Side-chain changes in a minibinder against Pancreas/duodenum homeobox protein 1

The target, listed as Pancreas/duodenum homeobox protein 1 from Desulfovibrionales and possibly a single domain of it, has this sequence: MQAVFTPEVLEQIFPPERSHDFFEALYGDADDAAFDIQMGFAGANGEKVQFQFLLVQRPGKCLACNLTYGLPAVFSRHPVINIRKIVEEVADTLDLPASRLQWKLGQTEPRSHDLHAIPLTITIQPE

The starting design is a minibinder of 78 residues: GLKIERRVMARIRTEAEAKAKELIGVPEAEAMEALLQVMDRVLAEARVEYGLSDDEVTHLWTLGIKVIMQVMQALKNQ

A model of the two together, with the target as the first chain:
């Protein structure tokens, strides 16, 4: 799984432009954002493939001053983040039909003062 | 139009601010979910009232999320 979901593949699935567009939509100016959003691979076990959205503090900004704990509810609904599209591209990468994949966002995890993470768990159904 | 947009945003703000008073001390994740549910209800009503297309509802939703973020920030600052 890690050999499949390389940083290069994940950047194709969730490119820096998507993070920029999200903040443009949210604030009207992406330069007002305190962090950037990246997609990372966190491992796989059985039918579960663990991804995460990494909220990476921009130099001179304050990540903790932002509403990162409320963002999972926003991400699950926001058309620019577009979880459905991400899941479709993960399915294509695994050579599976997207109908076999279920997804769930977890609660924001404060990994450090300059890094928060929102888990994205994808579960592969048997059929 | 612009008139409907302003009307809907004002309704979202009014109802979200009223809900926020009930959310003092509630964890941010739970409070955000509650405020988003308020917005979703207002937009569902507006969709019917004004005969809005899916694209129009999506546009209003993206504007409304800005209002929700402002209300949530104000709640957190209290």
């Amino acid at each position: 799984m890690q050999a499949v979901f390389t940083p290069e593949v994940l950047e194709q699935i969730f490119p820096p432009e998507r993070s920029h567009d999200f903040f443009e939509a949210l604030y009207g100016d992406a330069d007002d954002a305190a962090f950037d959003i990246q997609m990372g691979f966190a491992g796989a076990n059985g039918e579960k493939v663990q991804f995460q959205f990494l909220l990476v503090q921009r130099p001179g900004k304050c990540l903790a001053c932002n509403l990162t704990y409320g963002l999972p509810a926003v991400f699950s609904r926001h058309p620019v983040i577009n979880i459905r599209k991400i899941v479709e591209e993960v399915a294509d990468t695994l050579d599976l039909p997207a109908s076999r994949l279920q997804w769930k966002l977890g609660q924001t995890e404060p990994r450090s003062h300059d890094l928060h993470a929102i888990p994205l768990t994808i579960t592969i159904q048997p059929e | 139009g612009l008139k409907i947009e302003r009307r809907v945003m004002a309704r979202i703000r009014t109802e979200a601010e009223a809900k926020a008073k009930e959310l003092i001390g509630v964890p941010e994740a739970e409070a955000m979910e509650a405020l988003l549910q308020v917005m979703d209800r207002v937009l569902a009503e507006a969709r019917v009232e004004y005969g809005l297309s899916d694209d129009e509802v999506t546009h209003l939703w993206t504007l409304g999320i800005k209002v929700i973020m402002q209300v949530m920030q104000a709640l957190k600052n209290q």

The site on the target is largely helical and is formed by residues A25 to G28 and most of the stretch from A64 to P79. Target L26, L67, L71 and V74 provide a nonpolar surface, the backbone from T68 to G70 offers hydrogen bonds, and the positively charged R77 lies beside H78 and P79. The binder meets this site with its second and third helices. All structures and outcomes described here are computed predictions, and none has been tested in the laboratory. Each step makes one or two changes to the incumbent, the best design so far, and is judged against it.

The first step makes M32R in helix 2 of the binder, and predicted affinity falls sharply. The methionine rests against target G70 and V74, where the absence of a glycine side chain lets it approach the helix closely. The arginine variant cannot be placed reliably on the target, so its contacts are unknown. A reasonable inference is that this close, nonpolar fit cannot accommodate a large charged group. The starting design remains the incumbent.

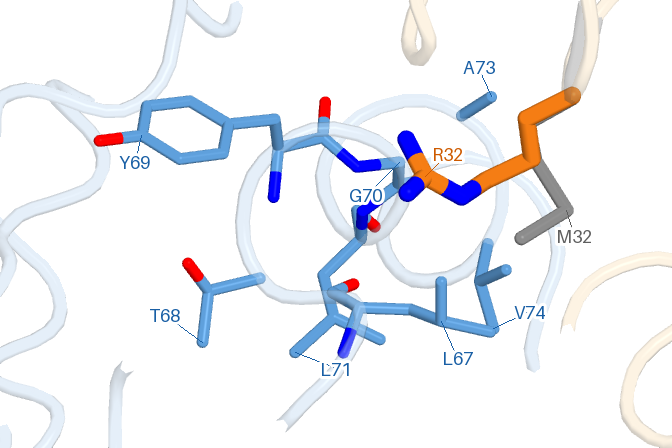
M32R, overlaid on the earlier design's pose near target G70, A73 and V74, with the old side chain in gray, the new one in orange and target residues in blue. Here and below, any dashes link polar atoms that lie close in one sampled model; the discussion ignores those that don't recur across predictions.

With M69F, in helix 3, predicted binding is improved. Methionine reaches target L26 and L67, while phenylalanine keeps both and also meets L71 and V74. The rigid, hydrophobic ring probably fills this nonpolar patch better than the flexible methionine does. This variant becomes the incumbent.

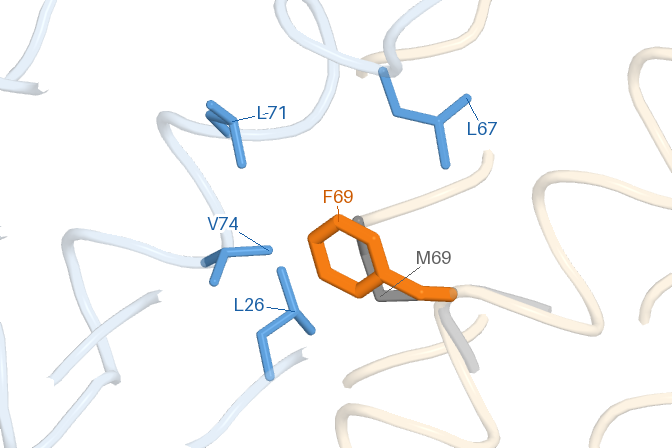
M69F among target L26, L67, L71 and V74.

The next step combines K66R with the reversal F69M, and predicted binding is essentially unchanged. Arginine keeps the lysine's contact with target L26 and adds a hydrogen bond to the backbone of A25, while methionine gives up target L71 and V74. Binder I65 and K76 gain contacts with target L26 and L67, respectively. These gains may offset the loss of the ring, but the paired changes leave that uncertain. The incumbent keeps K66 and F69.

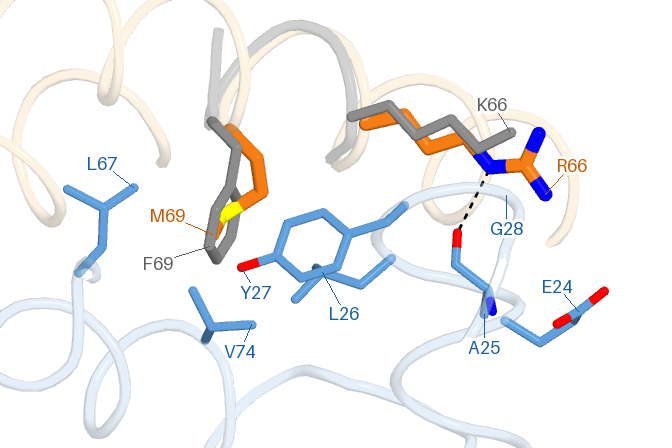
F69M and K66R with target A25, L26, L67 and V74.

L36K, in helix 2, is predicted to destabilize the complex. Leucine lies against target A73, V74 and R77, whereas lysine holds only A73 and brings its positive charge close to R77. The salt bridge from binder E33 to R77 disappears, as does the contact of binder M32 with target V74. Repulsion and poorer packing probably outweigh a new hydrogen bond from binder K76 to the backbone of target A64, and the change is dropped.

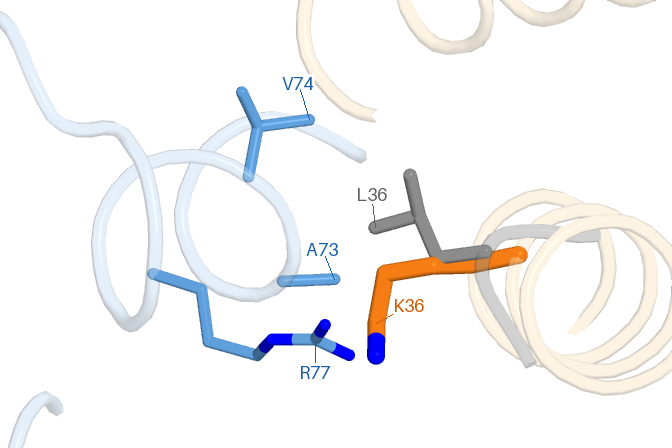
L36K beside target A73, V74 and R77.

F69I leaves predicted affinity about where it was. Of the target residues around the ring, isoleucine touches only L26. Its neighbors adjust: binder M32 reaches target L67, and binder I65 shifts from target V74 to R77 and H78. A branched hydrophobic side chain can apparently serve here too, so the breadth of the ring's contacts cannot be the whole explanation of its value. F69 stays.

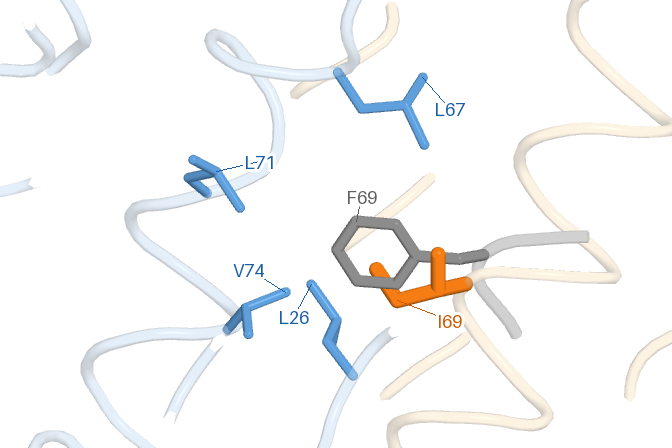
F69I with target L26, L67, L71 and V74.

When E28Y is made in helix 2, predicted binding is reduced. The glutamate lies along target L67, Y69 and G70 and forms hydrogen bonds to the backbone of T68, Y69 and G70. Tyrosine retains only the L67 contact. A carboxylate can accept hydrogen bonds from several backbone amides at once, which a phenol cannot readily do, and this probably accounts for the loss. E28 is retained.

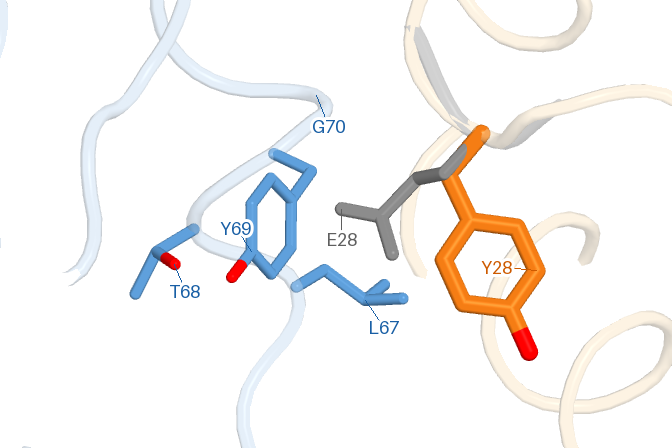
E28Y next to target L67, T68, Y69 and G70.

The following step makes M72A in helix 3, and predicted affinity rises. Both side chains touch target L67, so the differences lie elsewhere. Binder Q73 now meets L67 and hydrogen-bonds to the backbone of target C65, and binder K76 bonds to the backbone of target A64. The smaller residue may let this end of the helix settle closer, although helix 2 loses some contacts, including the salt bridge from E33 to target R77. The new incumbent carries F69 and A72.

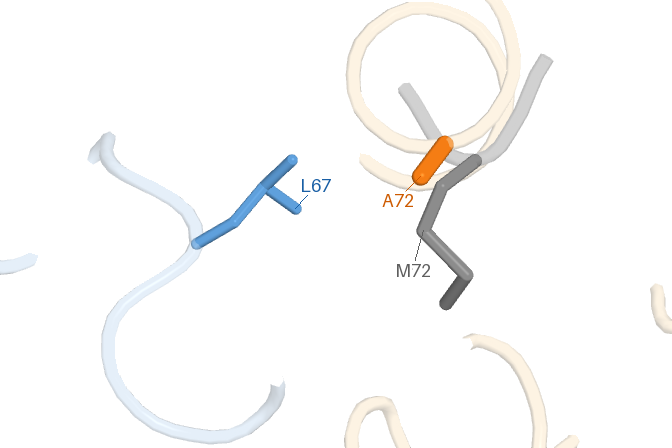
M72A beside target L67.

Predicted affinity falls with F69Q. Glutamine touches target L26 and Y27 but leaves L67, L71 and V74. Since isoleucine also loses those contacts without a clear penalty, the likelier cause is the polar amide, which is costly to bury against a hydrophobic surface. The incumbent stands.

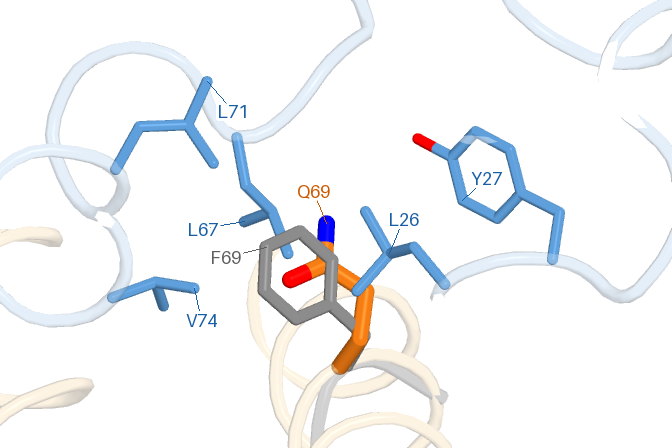
F69Q with target L26, Y27, L67, L71 and V74.

I65L, in helix 3, makes no appreciable difference to predicted binding. In the incumbent, isoleucine only grazes target L26, V74 and H78. Leucine sits more firmly against L26 and V74, and binder E33 and L36 renew their contacts with target R77. The added contacts bring no evident benefit, and I65 is kept.

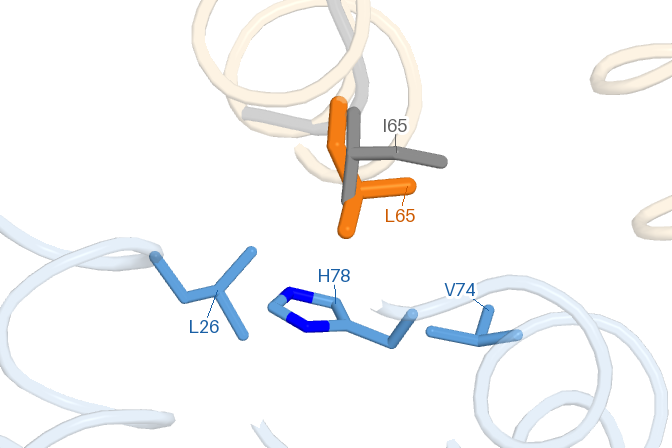
I65L near target L26, V74 and H78.

Together, A29M and F69R are predicted to destabilize the complex severely. In helix 2, alanine lies just within reach of target Y69 and G70, and methionine extends instead to Q107, outside the main site. Arginine keeps target L26 and hydrogen-bonds to Y27, but abandons L67, L71 and V74. A charge at the nonpolar patch is a plausible cause, in line with the glutamine result, though A29M may contribute. Neither change is kept.

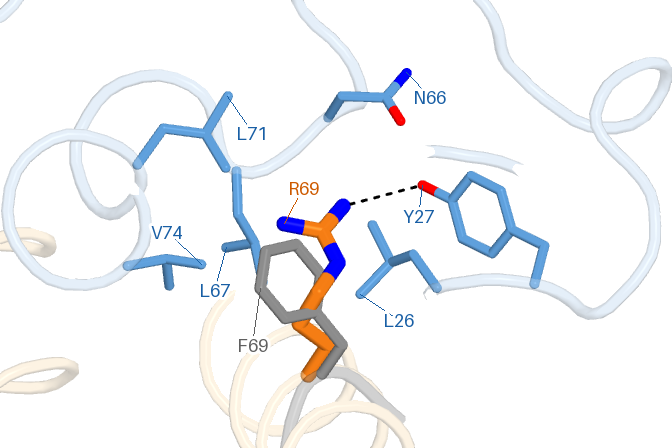
F69R with target L26, Y27, L67, L71 and V74.

D40Y in helix 2 is paired with K66L in helix 3, and predicted binding is greatly reduced. Tyrosine still lies against target R77 but cannot replace the aspartate's salt bridge. Lysine rests on target A25 and L26, whereas the shorter leucine only brushes L26 and Y27. Either loss could matter, and this step cannot divide the cost between them. Both changes are discarded.

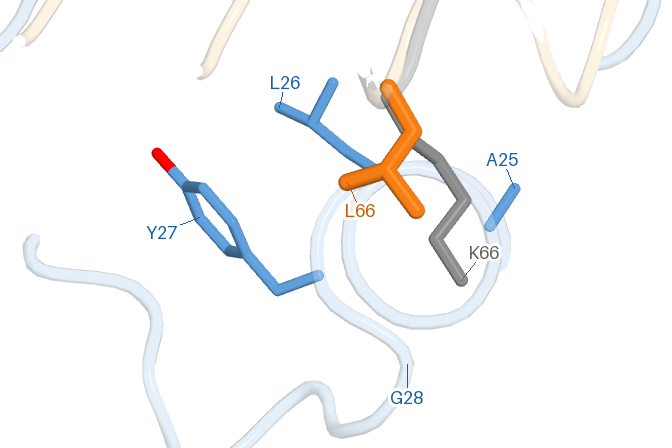
K66L near target A25, L26, Y27 and G28.

The pair L36I and W61T is predicted to stabilize the complex. Leucine's contact with target A73 gives way to a glancing approach of isoleucine to A73 and R77. In helix 3, tryptophan spans target R77, H78 and P79, while threonine touches only P79. Binder I65 now takes up R77 and H78, and binder M32 gains target A73, although binder F69, A72 and Q73 each lose some contact. Removing the bulky indole may let the helices seat differently, but the contacts do not clearly explain the gain, and neither change can be credited alone. Both enter the incumbent.

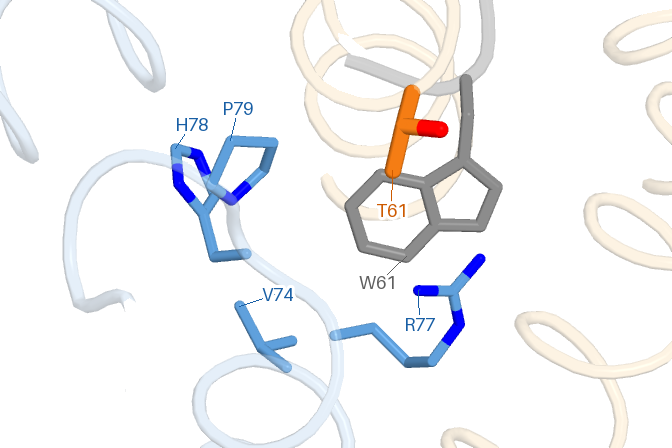
W61T with target V74, R77, H78 and P79.

After A29L and I65L are made together, predicted affinity holds roughly level. Binder L29 reaches target P72 and A73, which alanine does not, and L65 meets target R77 and H78 just as isoleucine does. Meanwhile binder E28 and K76 lose hydrogen bonds to the backbone of target T68 and C65, respectively. The gains and losses may cancel, and the incumbent is unaltered.

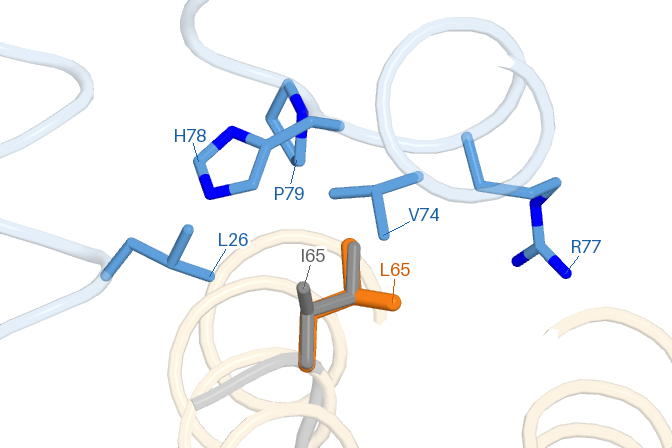
I65L with target L26, V74, R77, H78 and P79.

With A29P, predicted binding is about the same. Proline makes firmer contact with target Y69 than alanine does, and binder E28 gains target G70, while binder K76 loses its bond to the backbone of target C65. Proline usually disrupts a helix, but it is probably tolerated here because the position lies near the start of helix 2. A29 remains.

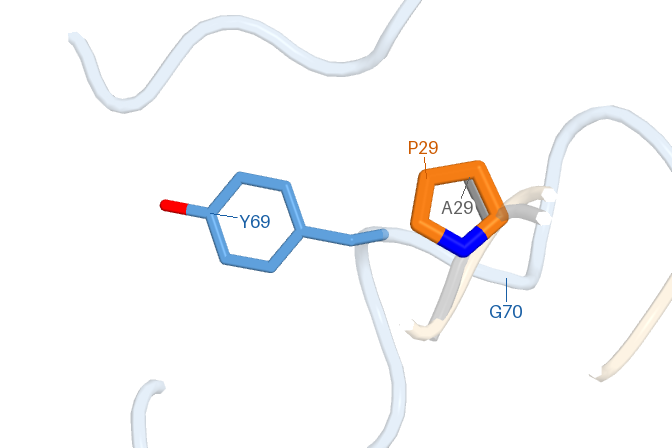
A29P beside target Y69 and G70.

The reversal A72M has little effect on predicted affinity. Methionine restores a full contact with target L67, which alanine now scarcely reaches, but binder M32 loses target A73 and binder F69 loses target L71. The earlier advantage of alanine thus seems to depend on the rest of the design, which has since changed at positions 36 and 61. The incumbent keeps A72.

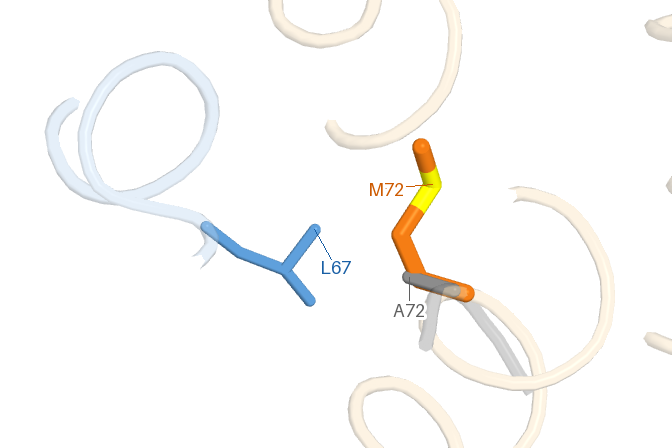
A72M beside target L67.

M39R is made in helix 2, and predicted affinity falls steeply. Methionine hardly touches target R77, but arginine puts a like charge next to it. The salt bridge from binder D40 to R77 is lost, although binder E33 forms one, and binder T58 leaves target P79. Repulsion is the likely cause, as with L36K, which suggests that even a marginal position can do harm through its charge. The change is rejected.

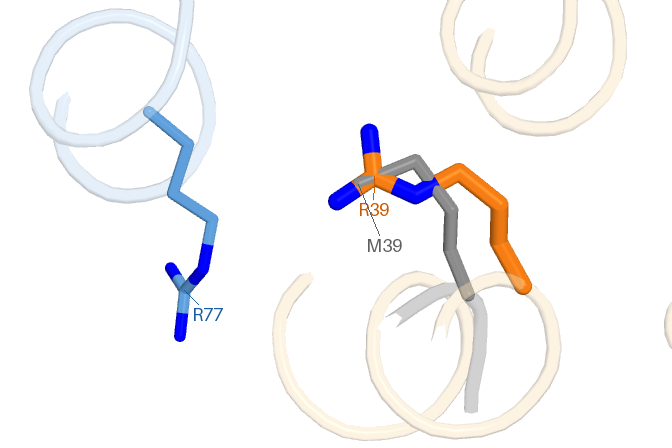
M39R near target R77.

M39E, at the same position, leaves predicted binding effectively unchanged. Glutamate makes no persistent contact with the target, though binder E33 gains a salt bridge to target R77 and binder I36 settles against it. The contrast with arginine suggests that the sign of the charge matters, but an extra acid with no steady partner adds nothing evident. M39 is retained.

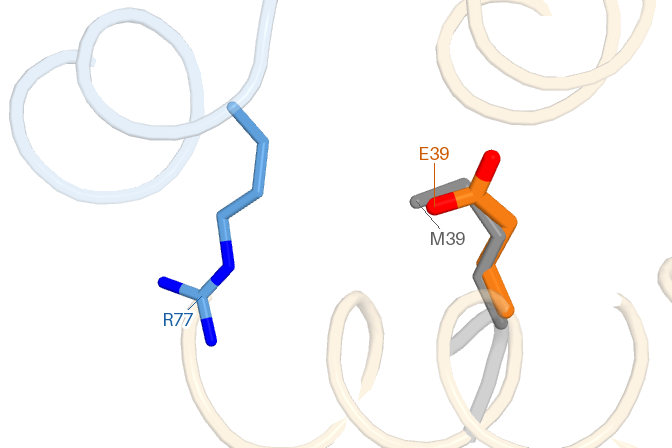
M39E near target R77.

T61I is predicted neither to stabilize nor to destabilize the complex appreciably. Isoleucine preserves the threonine's contact with target P79 and adds one with R77. Both residues are compact and branched at the beta carbon, so the threonine hydroxyl appears dispensable. T61 stays.

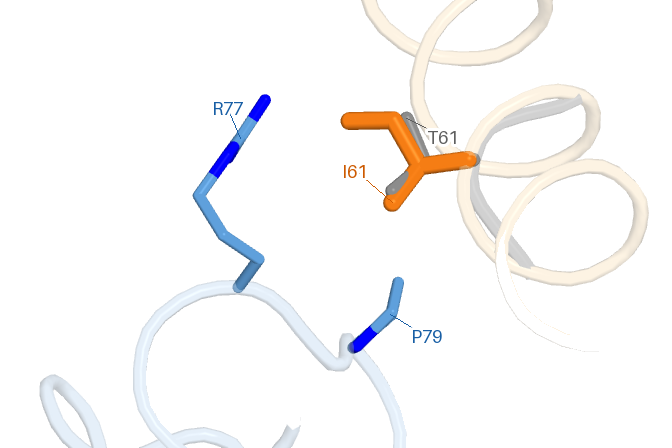
T61I with target R77 and P79.

The best design overall carries L36I, W61T, M69F and M72A. Its predicted binding is greatly improved over the start, and its interface is modelled with confidence. Its sequence is: GLKIERRVMARIRTEAEAKAKELIGVPEAEAMEALIQVMDRVLAEARVEYGLSDDEVTHLTTLGIKVIFQVAQALKNQ

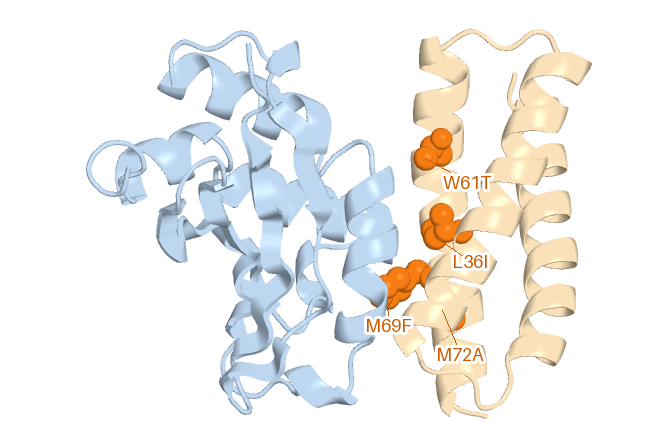
The whole final complex, with the target in pale blue, the binder in pale orange and the side chains that differ from the start as orange spheres.

The predictions favor a binder with a hydrophobic center and polar contacts on either side. At the center, binder position 69 calls for a nonpolar side chain facing target L26, Y27, L67 and L71, with phenylalanine and isoleucine performing similarly, and methionine at position 32 suits target G70, A73 and V74. On one side, a carboxylate at binder position 28 engages the target backbone from T68 to G70, and binder K76 bonds to the backbone of target C65 and N66. On the other, binder D40 pairs with target R77, isoleucine or leucine at position 65 covers R77 and H78, and binder T58 and a compact residue at position 61 meet target P79. Binder positions 29 and 72 allow some variety in the final design.

The predictions disfavor arginine at binder position 32, polar or charged residues at 69, tyrosine in place of E28, and the joint replacement of D40 and K66. They also argue against a positive charge at binder position 36 or 39, where it would lie next to target R77.